Nanobody substitutions at a surface of L-rhamnose mutarotase

The nanobody covered a surface of L-rhamnose mutarotase made up of helical segments, neighboring strands and loops, where aromatic and aliphatic side chains lay alongside charged and polar ones. All structures and outcomes described here were predicted by computation, and none was measured.

Target sequence: MQRYGQIIKIKKEKIEEYKELHTKPYEGVCEMIKECNIQNYSIYLFGEYLFAYFEYIGADFEADMAKMARDESTQKWWKVTDPCQISLGYAGQKWLNMEEVFHLD

Starting nanobody sequence: EVQLVESGGGVVQPGRSLRLSCAASGFEIKYDWMHWVRQAPGKGLEWIGNINNNGDTYYNPSLKSLVTISRDDSTNTLYLQMNSLRAEDTAIYYCARELPFPGGEFYWGKGTLVTVSS

The two are predicted to dock like this:
């Protein structure tokens, strides 16, 4: 199992839209996440920042993430969610991985 | 199985323009984030910019007016257009692939050398 903690900034004017979108994600999006061996996926909002946590329980991470990237429902979803976000790096809309400093089972 | 091969480098005079190509195989570039990065002699890596899976482009602010990134999905090729080249643009230019989720995993090409010299 691998654990991921991520951070990204959200556009202030898009906060309510982002929250509304996540009350009912597009059909097929959550199924693809599960099919790609991701579990316990949560997104938290504080100020103008989003924090995500998820766990990967699969055998081939690259193959699963490539499968997700090719999924039509996921692509349509990212087209509406990505514009709400501001990368803290150079990539514009990219989530950044955070260092795990403590874990308890 | 993933391969990235840059081409179009060489010796070019200051003030000229140059277009670099990155031919990709083993994956379709339209689904991923594709980057250009350069390394000048004796220096670290400098990120130039990218084109994401939605087709949006982002650039290093210091280079934004000098470069343009594009891709041709039908030939699976990434491009870097560089204008008004200066001696300081002499570097090895790399293309790189990054999966859009979760991000942070990069696959690098072998690079192509650009020398800006009179």
């Amino acid at each position: 199992m691998q654990r991921y903690g991520q951070i990204i900034k959200i556009k202030k004017e898009k906060i309510e839209e982002y929250k509304e979108l996540h009350t009912k994600p597009y059909e097929g999006v959550c199924e693809m996440i599960k099919e790609c061996n991701i579990q316990n996926y949560s997104i938290y909002l504080f100020g103008e920042y989003l924090f995500a946590y998820f766990e990967y329980i699969g055998a081939d991470f690259e193959a699963d993430m490539a499968k997700m990237a090719r999924d039509e429902s996921t692509q349509k979803w990212w087209k509406v969610t990505d514009p709400c976000q501001i990368s803290l790096g150079y990539a514009g809309q990219k989530w950044l991985n955070m260092e795990e400093v403590f874990h308890l089972d | 199985e993933v391969q990235l091969v840059e081409s179009g480098g060489g010796v070019v005079q200051p003030g000229r323009s140059l277009r670099l190509s990155c031919a990709a195989s083993g994956f379709e570039i339209k689904y991923d984030w594709m980057h250009w990065v350069r390394q000048a002699p004796g220096k670290g890596l400098e990120w130039i910019g990218n084109i994401n899976n939605n087709g949006d482009t982002y650039y290093n602010p210091s280079l934004k007016s000098l470069v343009t990134i594009s891709r041709d999905d039908s030939t699976n090729t990434l491009y870097l257009q560089m204008n008004s080249l200066r001696a300081e643009d002499t570097a090895i230019y790399y293309c790189a692939r990054e999966l859009p989720f979760p991000g942070g995993e990069f696959y690098w090409g072998k690079g192509t050398l650009v020398t800006v010299s009179s």

Residues were numbered sequentially along each chain, not by an antibody scheme. In the starting complex, the binder's CDR3 loop placed Pro100, Phe101 and Pro102 against a largely hydrophobic patch that included target Phe54, Met65 and Trp78, and binder Arg97 formed a salt bridge with target Glu62. Binder Tyr31 and Trp33 in CDR1 and Asn54 in CDR2 made further contacts. Each mutant was built on and compared with the baseline, meaning the best design up to that point.

(1) E105R, in CDR3, ranked worse than the starting design. Binder Glu105 had no persistent contact with the target, and the arginine mutant could not be placed with confidence. The substitution reversed a charge, but the contacts did not explain the cost.

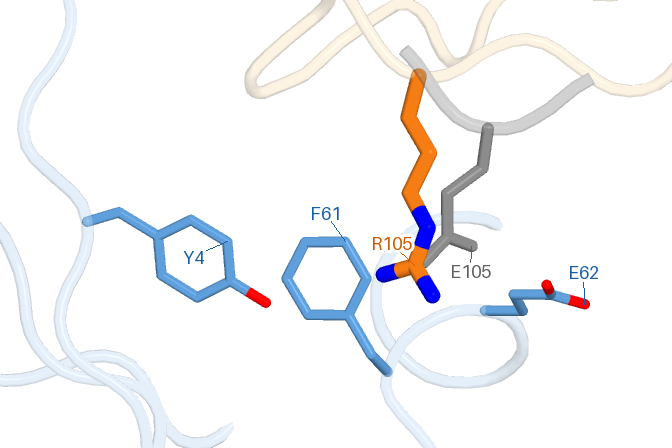
E105R with target Tyr4, Phe61 and Glu62, showing the old side chain in gray, the new one in orange and the target residues in blue. In every panel, a dashed line is a polar contact in that particular model; the text counts only contacts that most of the models share.

(2) Predicted binding was much weaker with N53R in CDR2. Binder Asn53 had only grazed target Trp78, and with arginine there the model gave no reliable complex. A long, charged side chain may have been hard to accommodate beside the indole ring.

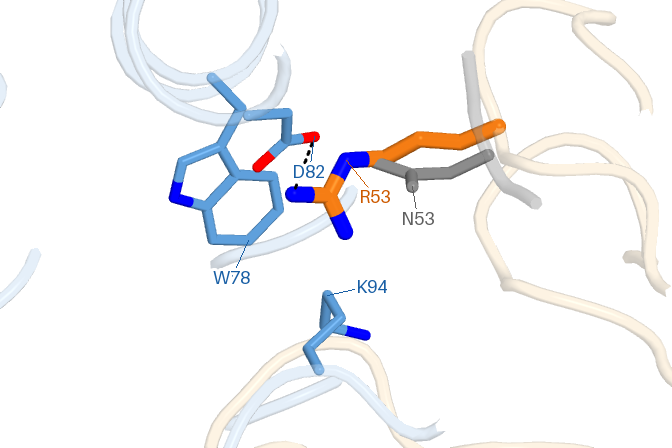
N53R with target Trp78, Asp82 and Lys94.

(3) The CDR1 substitution Y31N was computed to be highly unfavorable. Binder Tyr31 had rested against target Ala69, Arg70 and Gln75, whereas the mutant had no well-defined binding position. Asparagine was probably too short and polar to replace the broad packing face of the ring.

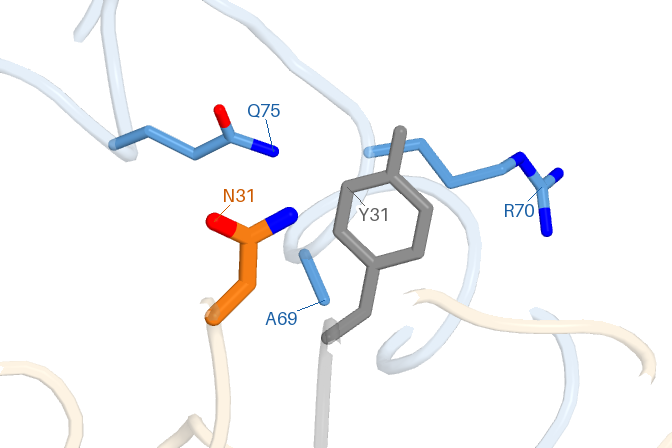
Y31N beside target Ala69, Arg70 and Gln75.

(4) Computed binding went down sharply with N53D. The faint contact of binder Asn53 with target Trp78 gave way to an uncertain placement of the whole nanobody. Aspartate is about the size of asparagine, so bulk alone could not account for both this result and that of N53R. A preference for a neutral side chain would fit both.

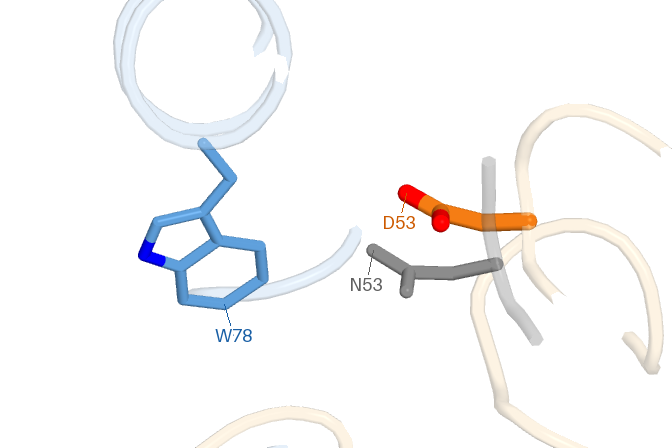
N53D next to target Trp78.

(5) P102F, in CDR3, ranked far worse. Binder Pro102 had nestled against target Phe54, Phe61 and Met65 while its backbone hydrogen-bonded to target Gln6, and no dependable arrangement emerged for the mutant. Although phenylalanine suits hydrophobic surroundings, it may have crowded this spot or removed a backbone constraint that shaped the loop.

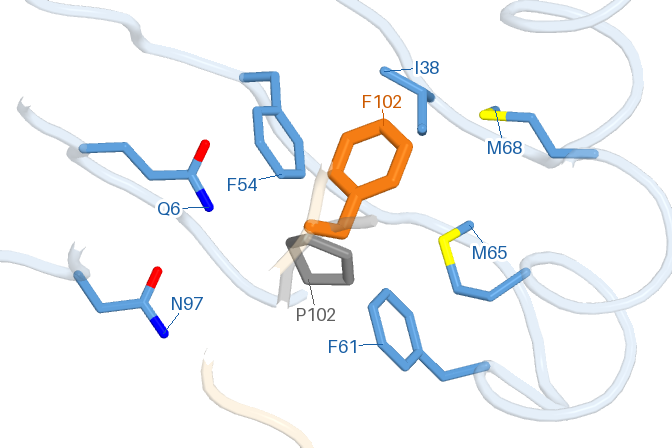
P102F among target residues including Gln6, Phe54, Phe61 and Met65.

(6) The predicted effect of L99Y in CDR3 was positive, and the substitution was carried forward. Binder Leu99 had only brushed target Glu62, Met65 and Ala66, whereas Tyr99 packed against target Phe61, Glu62 and Met65. The longer, flat side chain apparently reached a surface that leucine had left loosely covered.

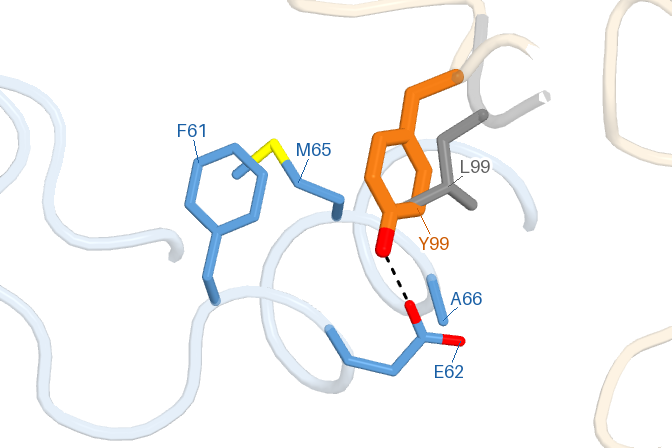
L99Y with target Phe61, Glu62, Met65 and Ala66.

(7) Y58N, in CDR2, ranked better and joined L99Y in the baseline. Neither tyrosine nor asparagine at this binder position made a lasting contact with the target, so direct contacts did not explain the gain.

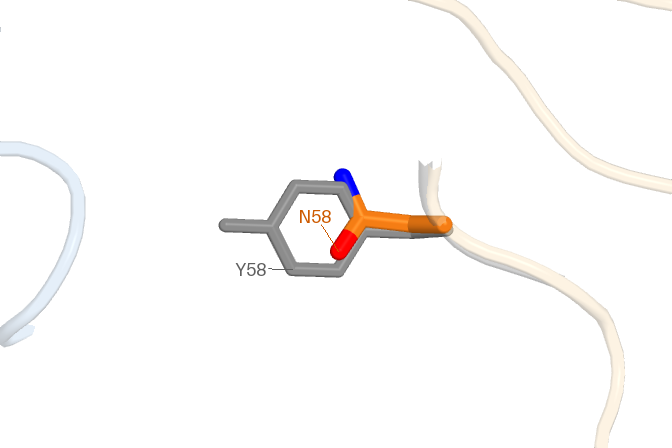
Y58N, with no target residue near enough to be drawn.

(8) With Y31Q, predicted binding was much weaker. In this baseline, binder Tyr31 lay against target Ala69 and Arg70, and the glutamine mutant could not be positioned reliably. Lengthening the amide side chain did not repair the loss seen with asparagine, which suggested that the aromatic ring mattered.

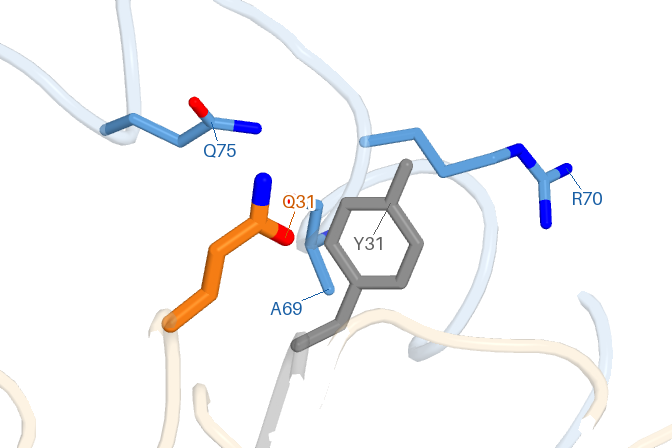
Y31Q beside target Ala69, Arg70 and Gln75.

(9) G103E, in CDR3, was computed to be strongly unfavorable. Binder Glu103 kept the backbone hydrogen bond that glycine had made to target Gln6 and added packing against target Lys94 and Trp95, while binder Tyr31 regained target Gln75. However, the salt bridge from binder Glu28 to target Arg70 disappeared, as did the hydrogen bonds from binder Glu98 to the target Lys94 backbone and from the binder Pro102 backbone to target Gln6. Making room for a side chain probably shifted the loop, at a cost the new packing did not repay.

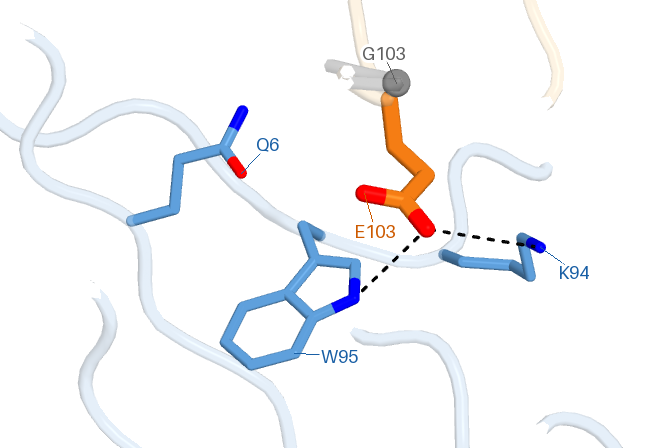
G103E with target Gln6, Lys94 and Trp95.

(10) F101L, in CDR3, ranked far worse than the baseline. Binder Phe101 had been surrounded by target Ile38, Tyr41, Phe54, Met65, Met68 and Trp78, of which leucine retained only Tyr41, Phe54 and Met68. The binder also lost its Glu28 salt bridge and the backbone hydrogen bonds from Pro100 and Pro102 to target Lys94 and Gln6, respectively. New contacts, including binder Pro100 against target Met65, did not compensate. Leucine, though hydrophobic, seemed too small to fill the pocket.

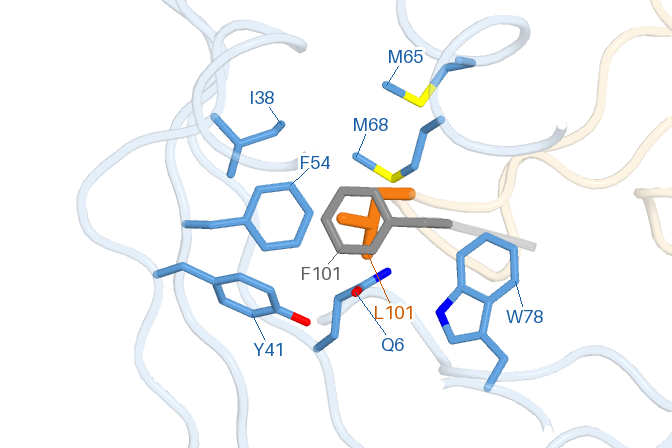
F101L among target residues including Ile38, Tyr41, Phe54, Met65, Met68 and Trp78.

(11) The CDR1 substitution H35F had a large negative predicted effect. Binder His35 had scarcely reached target Gly92. Phe35 packed against target Ala91 and Gln93, and binder Trp47 gained contact with target Tyr90, but the backbone hydrogen bond from binder Pro102 to target Gln6 was lost. Extra packing on this target loop may have come at the expense of how CDR3 was seated.

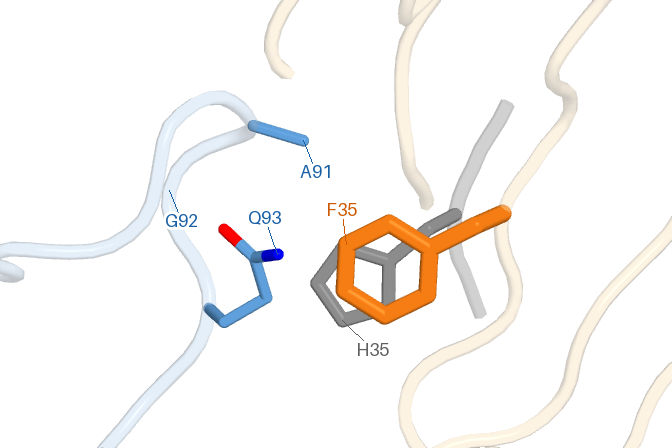
H35F with target Ala91, Gly92 and Gln93.

(12) Computed binding went down steeply with E28Q in CDR1. Binder Glu28 had formed a salt bridge with target Arg70, whereas the neutral glutamine held no stable contact. Elsewhere, binder Tyr31 gained packing with target Gln75, and binder Trp47 gained a hydrogen bond to the target Ala91 backbone. Because the side chain changed little in size, loss of the negative charge was the likeliest cause.

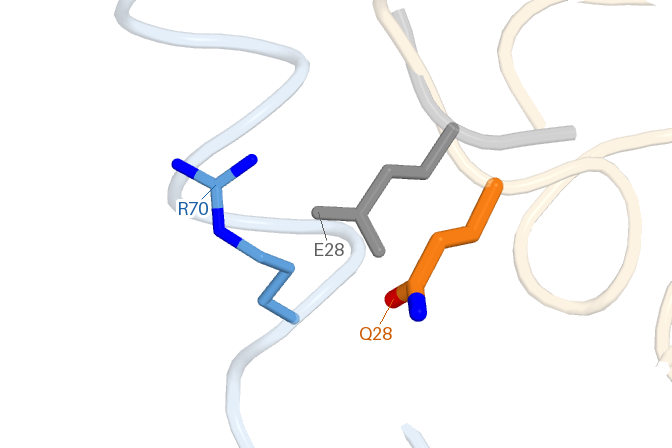
E28Q next to target Arg70.

(13) F106M, in CDR3, ranked worse. Binder Phe106 had lain across target Ala91, Gly92 and Gln93, and methionine kept only the contact with Gln93. A flat ring probably covered the small residues and backbone of this loop better than a narrow, flexible chain did.

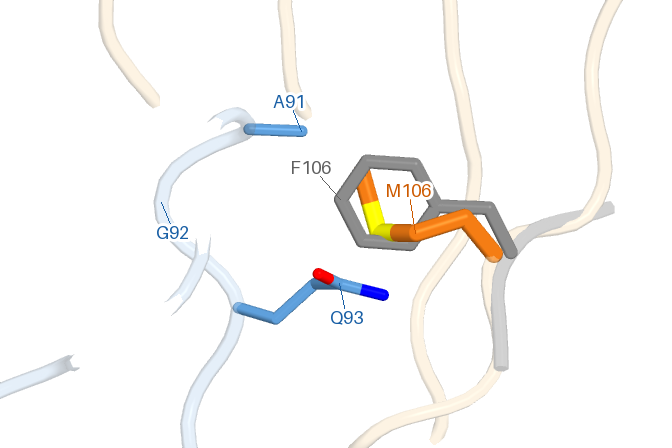
F106M alongside target Ala91, Gly92 and Gln93.

(14) The CDR2 mutant N54R showed much weaker predicted binding. Binder Asn54 had leaned on target Lys79, and the mutant's position on the target was left uncertain. Placing a larger, positively charged side chain beside that lysine could have caused repulsion or crowding.

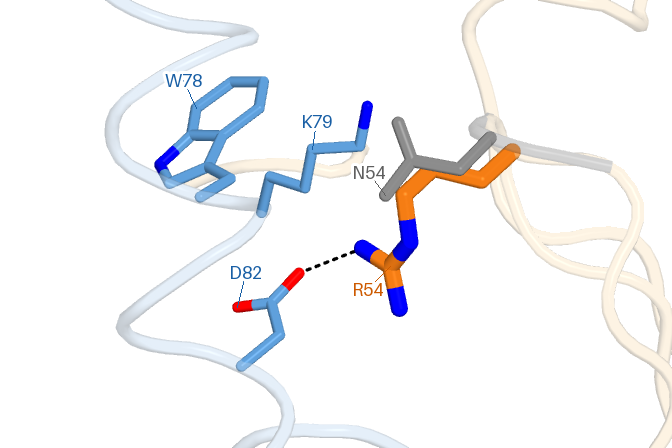
N54R with target Trp78, Lys79 and Asp82.

(15) Y31R was computed to be highly unfavorable. Where binder Tyr31 had covered target Ala69 and Arg70, arginine packed against target Arg70 and Gln75, formed a salt bridge with target Glu72 and made a backbone hydrogen bond to Gln75. Binder Trp47 and Asn53 also gained hydrogen bonds, but the salt bridges from binder Glu28 to target Arg70 and from binder Arg97 to target Glu62 were lost. Together with Y31N and Y31Q, this suggested that polar side chains were a poor replacement for the ring, even when they found partners.

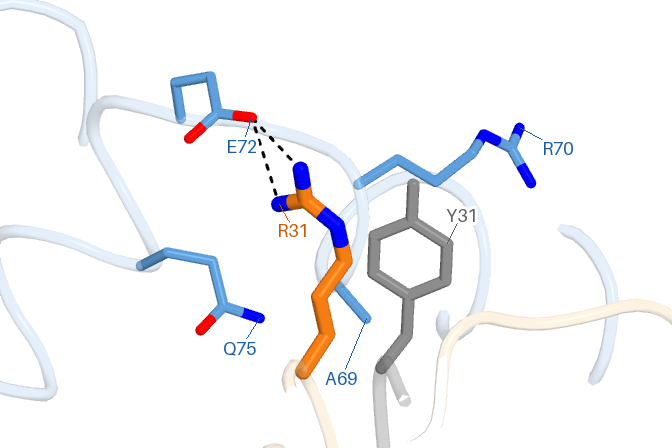
Y31R beside target Ala69, Arg70, Glu72 and Gln75.

(16) For G104P in CDR3, the predicted effect was strongly negative. Binder Gly104 had shared a main-chain hydrogen bond with target Trp95, and the mutant yielded no trustworthy complex. Proline lacks an amide hydrogen and restricts backbone angles, either of which could have disrupted this close pairing.

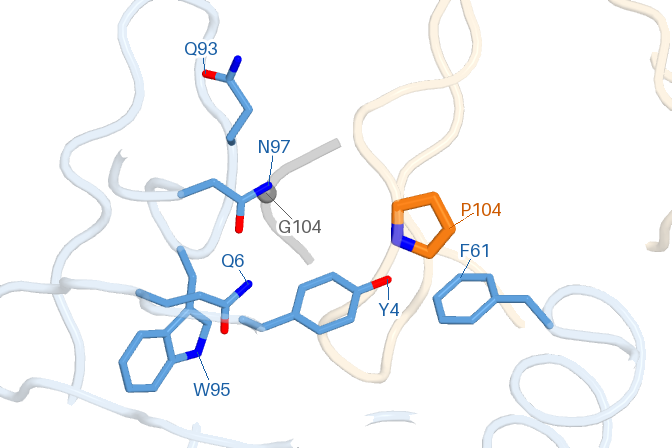
G104P laid onto the earlier design's pose, with target Tyr4, Gln6, Phe61, Gln93, Trp95 and Asn97.

(17) F101M ranked far worse. Methionine preserved the contacts of binder Phe101 with target Ile38, Tyr41, Met65 and Met68, but not those with the rings of Phe54 and Trp78. The binder also lost its Glu28 salt bridge, the Pro100 backbone hydrogen bond to target Lys94 and the packing of Pro102 against target Met65. Gains elsewhere, such as binder Val2 against target Glu62, did not offset this. As with leucine, the result implied that the pocket called for the size and shape of an aromatic ring.

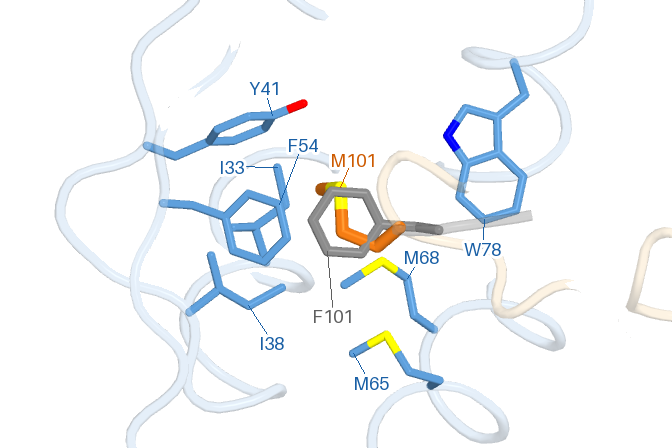
F101M among target residues including Ile38, Tyr41, Phe54, Met65, Met68 and Trp78.

(18) Computed binding went up with D32A in CDR1, and the substitution was kept. Binder Asp32 had made only marginal contact with target Ala69, and alanine made none that persisted. Binder Tyr99 exchanged its contact with target Phe61 for packing against Ala66 and Ala69, while binder Pro100 lost contact with Ala69. Removing a carboxylate near this nonpolar surface may have let Tyr99 settle along the helix. The salt bridge from binder Glu28 to target Arg70 was also lost, so it was evidently not required in every background.

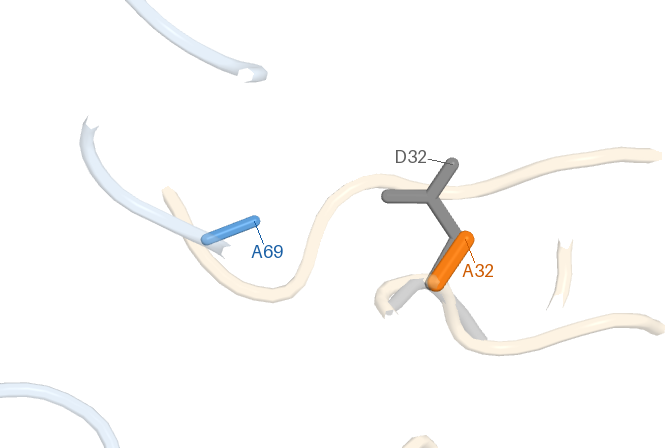
D32A next to target Ala69.

The best design overall combined D32A, Y58N and L99Y. It ranked far better than the starting nanobody, and its interface was predicted with confidence.

Final nanobody sequence: EVQLVESGGGVVQPGRSLRLSCAASGFEIKYAWMHWVRQAPGKGLEWIGNINNNGDTNYNPSLKSLVTISRDDSTNTLYLQMNSLRAEDTAIYYCAREYPFPGGEFYWGKGTLVTVSS

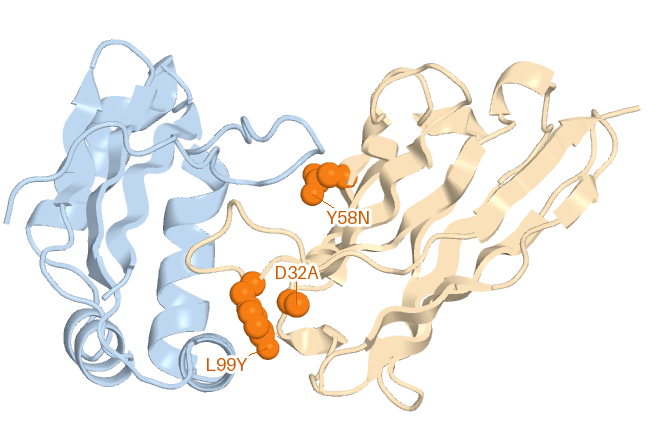
The whole final complex, with the target in pale blue, the binder in pale orange and the side chains that differ from the start as orange spheres.

Against this target, the predictions favored a binder whose CDR3 filled the hydrophobic pocket and covered its surroundings with rings. Phenylalanine was preferred to leucine or methionine at binder position 101, among target Ile38, Tyr41, Phe54, Met65, Met68 and Trp78. Tyrosine was preferred to leucine at position 99, along the target helix from Glu62 to Ala69, and phenylalanine to methionine at position 106, over the target loop from Ala91 to Gln93. The compact binder residues Pro102, Gly103 and Gly104 were best retained, and in the final model their backbone hydrogen-bonded to target Gln6 and Asn97. Binder Arg97 paired with target Glu62, although that position was never varied.

Outside CDR3, the predictions favored binder Tyr31 against target Ala69 and Arg70, a small uncharged residue at position 32, histidine over phenylalanine at 35 and neutral asparagines at 53 and 54. Asparagine was also favored at 58, for no evident reason, and glutamate outranked glutamine at 28, although its salt bridge was absent from the final model. The substitutions to avoid were those that removed a contacting aromatic ring, introduced charge at binder position 53 or 54, or enlarged the residues from 102 to 104. New contacts alone were a poor guide to predicted binding, since several mutants gained them while losing existing hydrogen bonds or salt bridges and ranked far worse.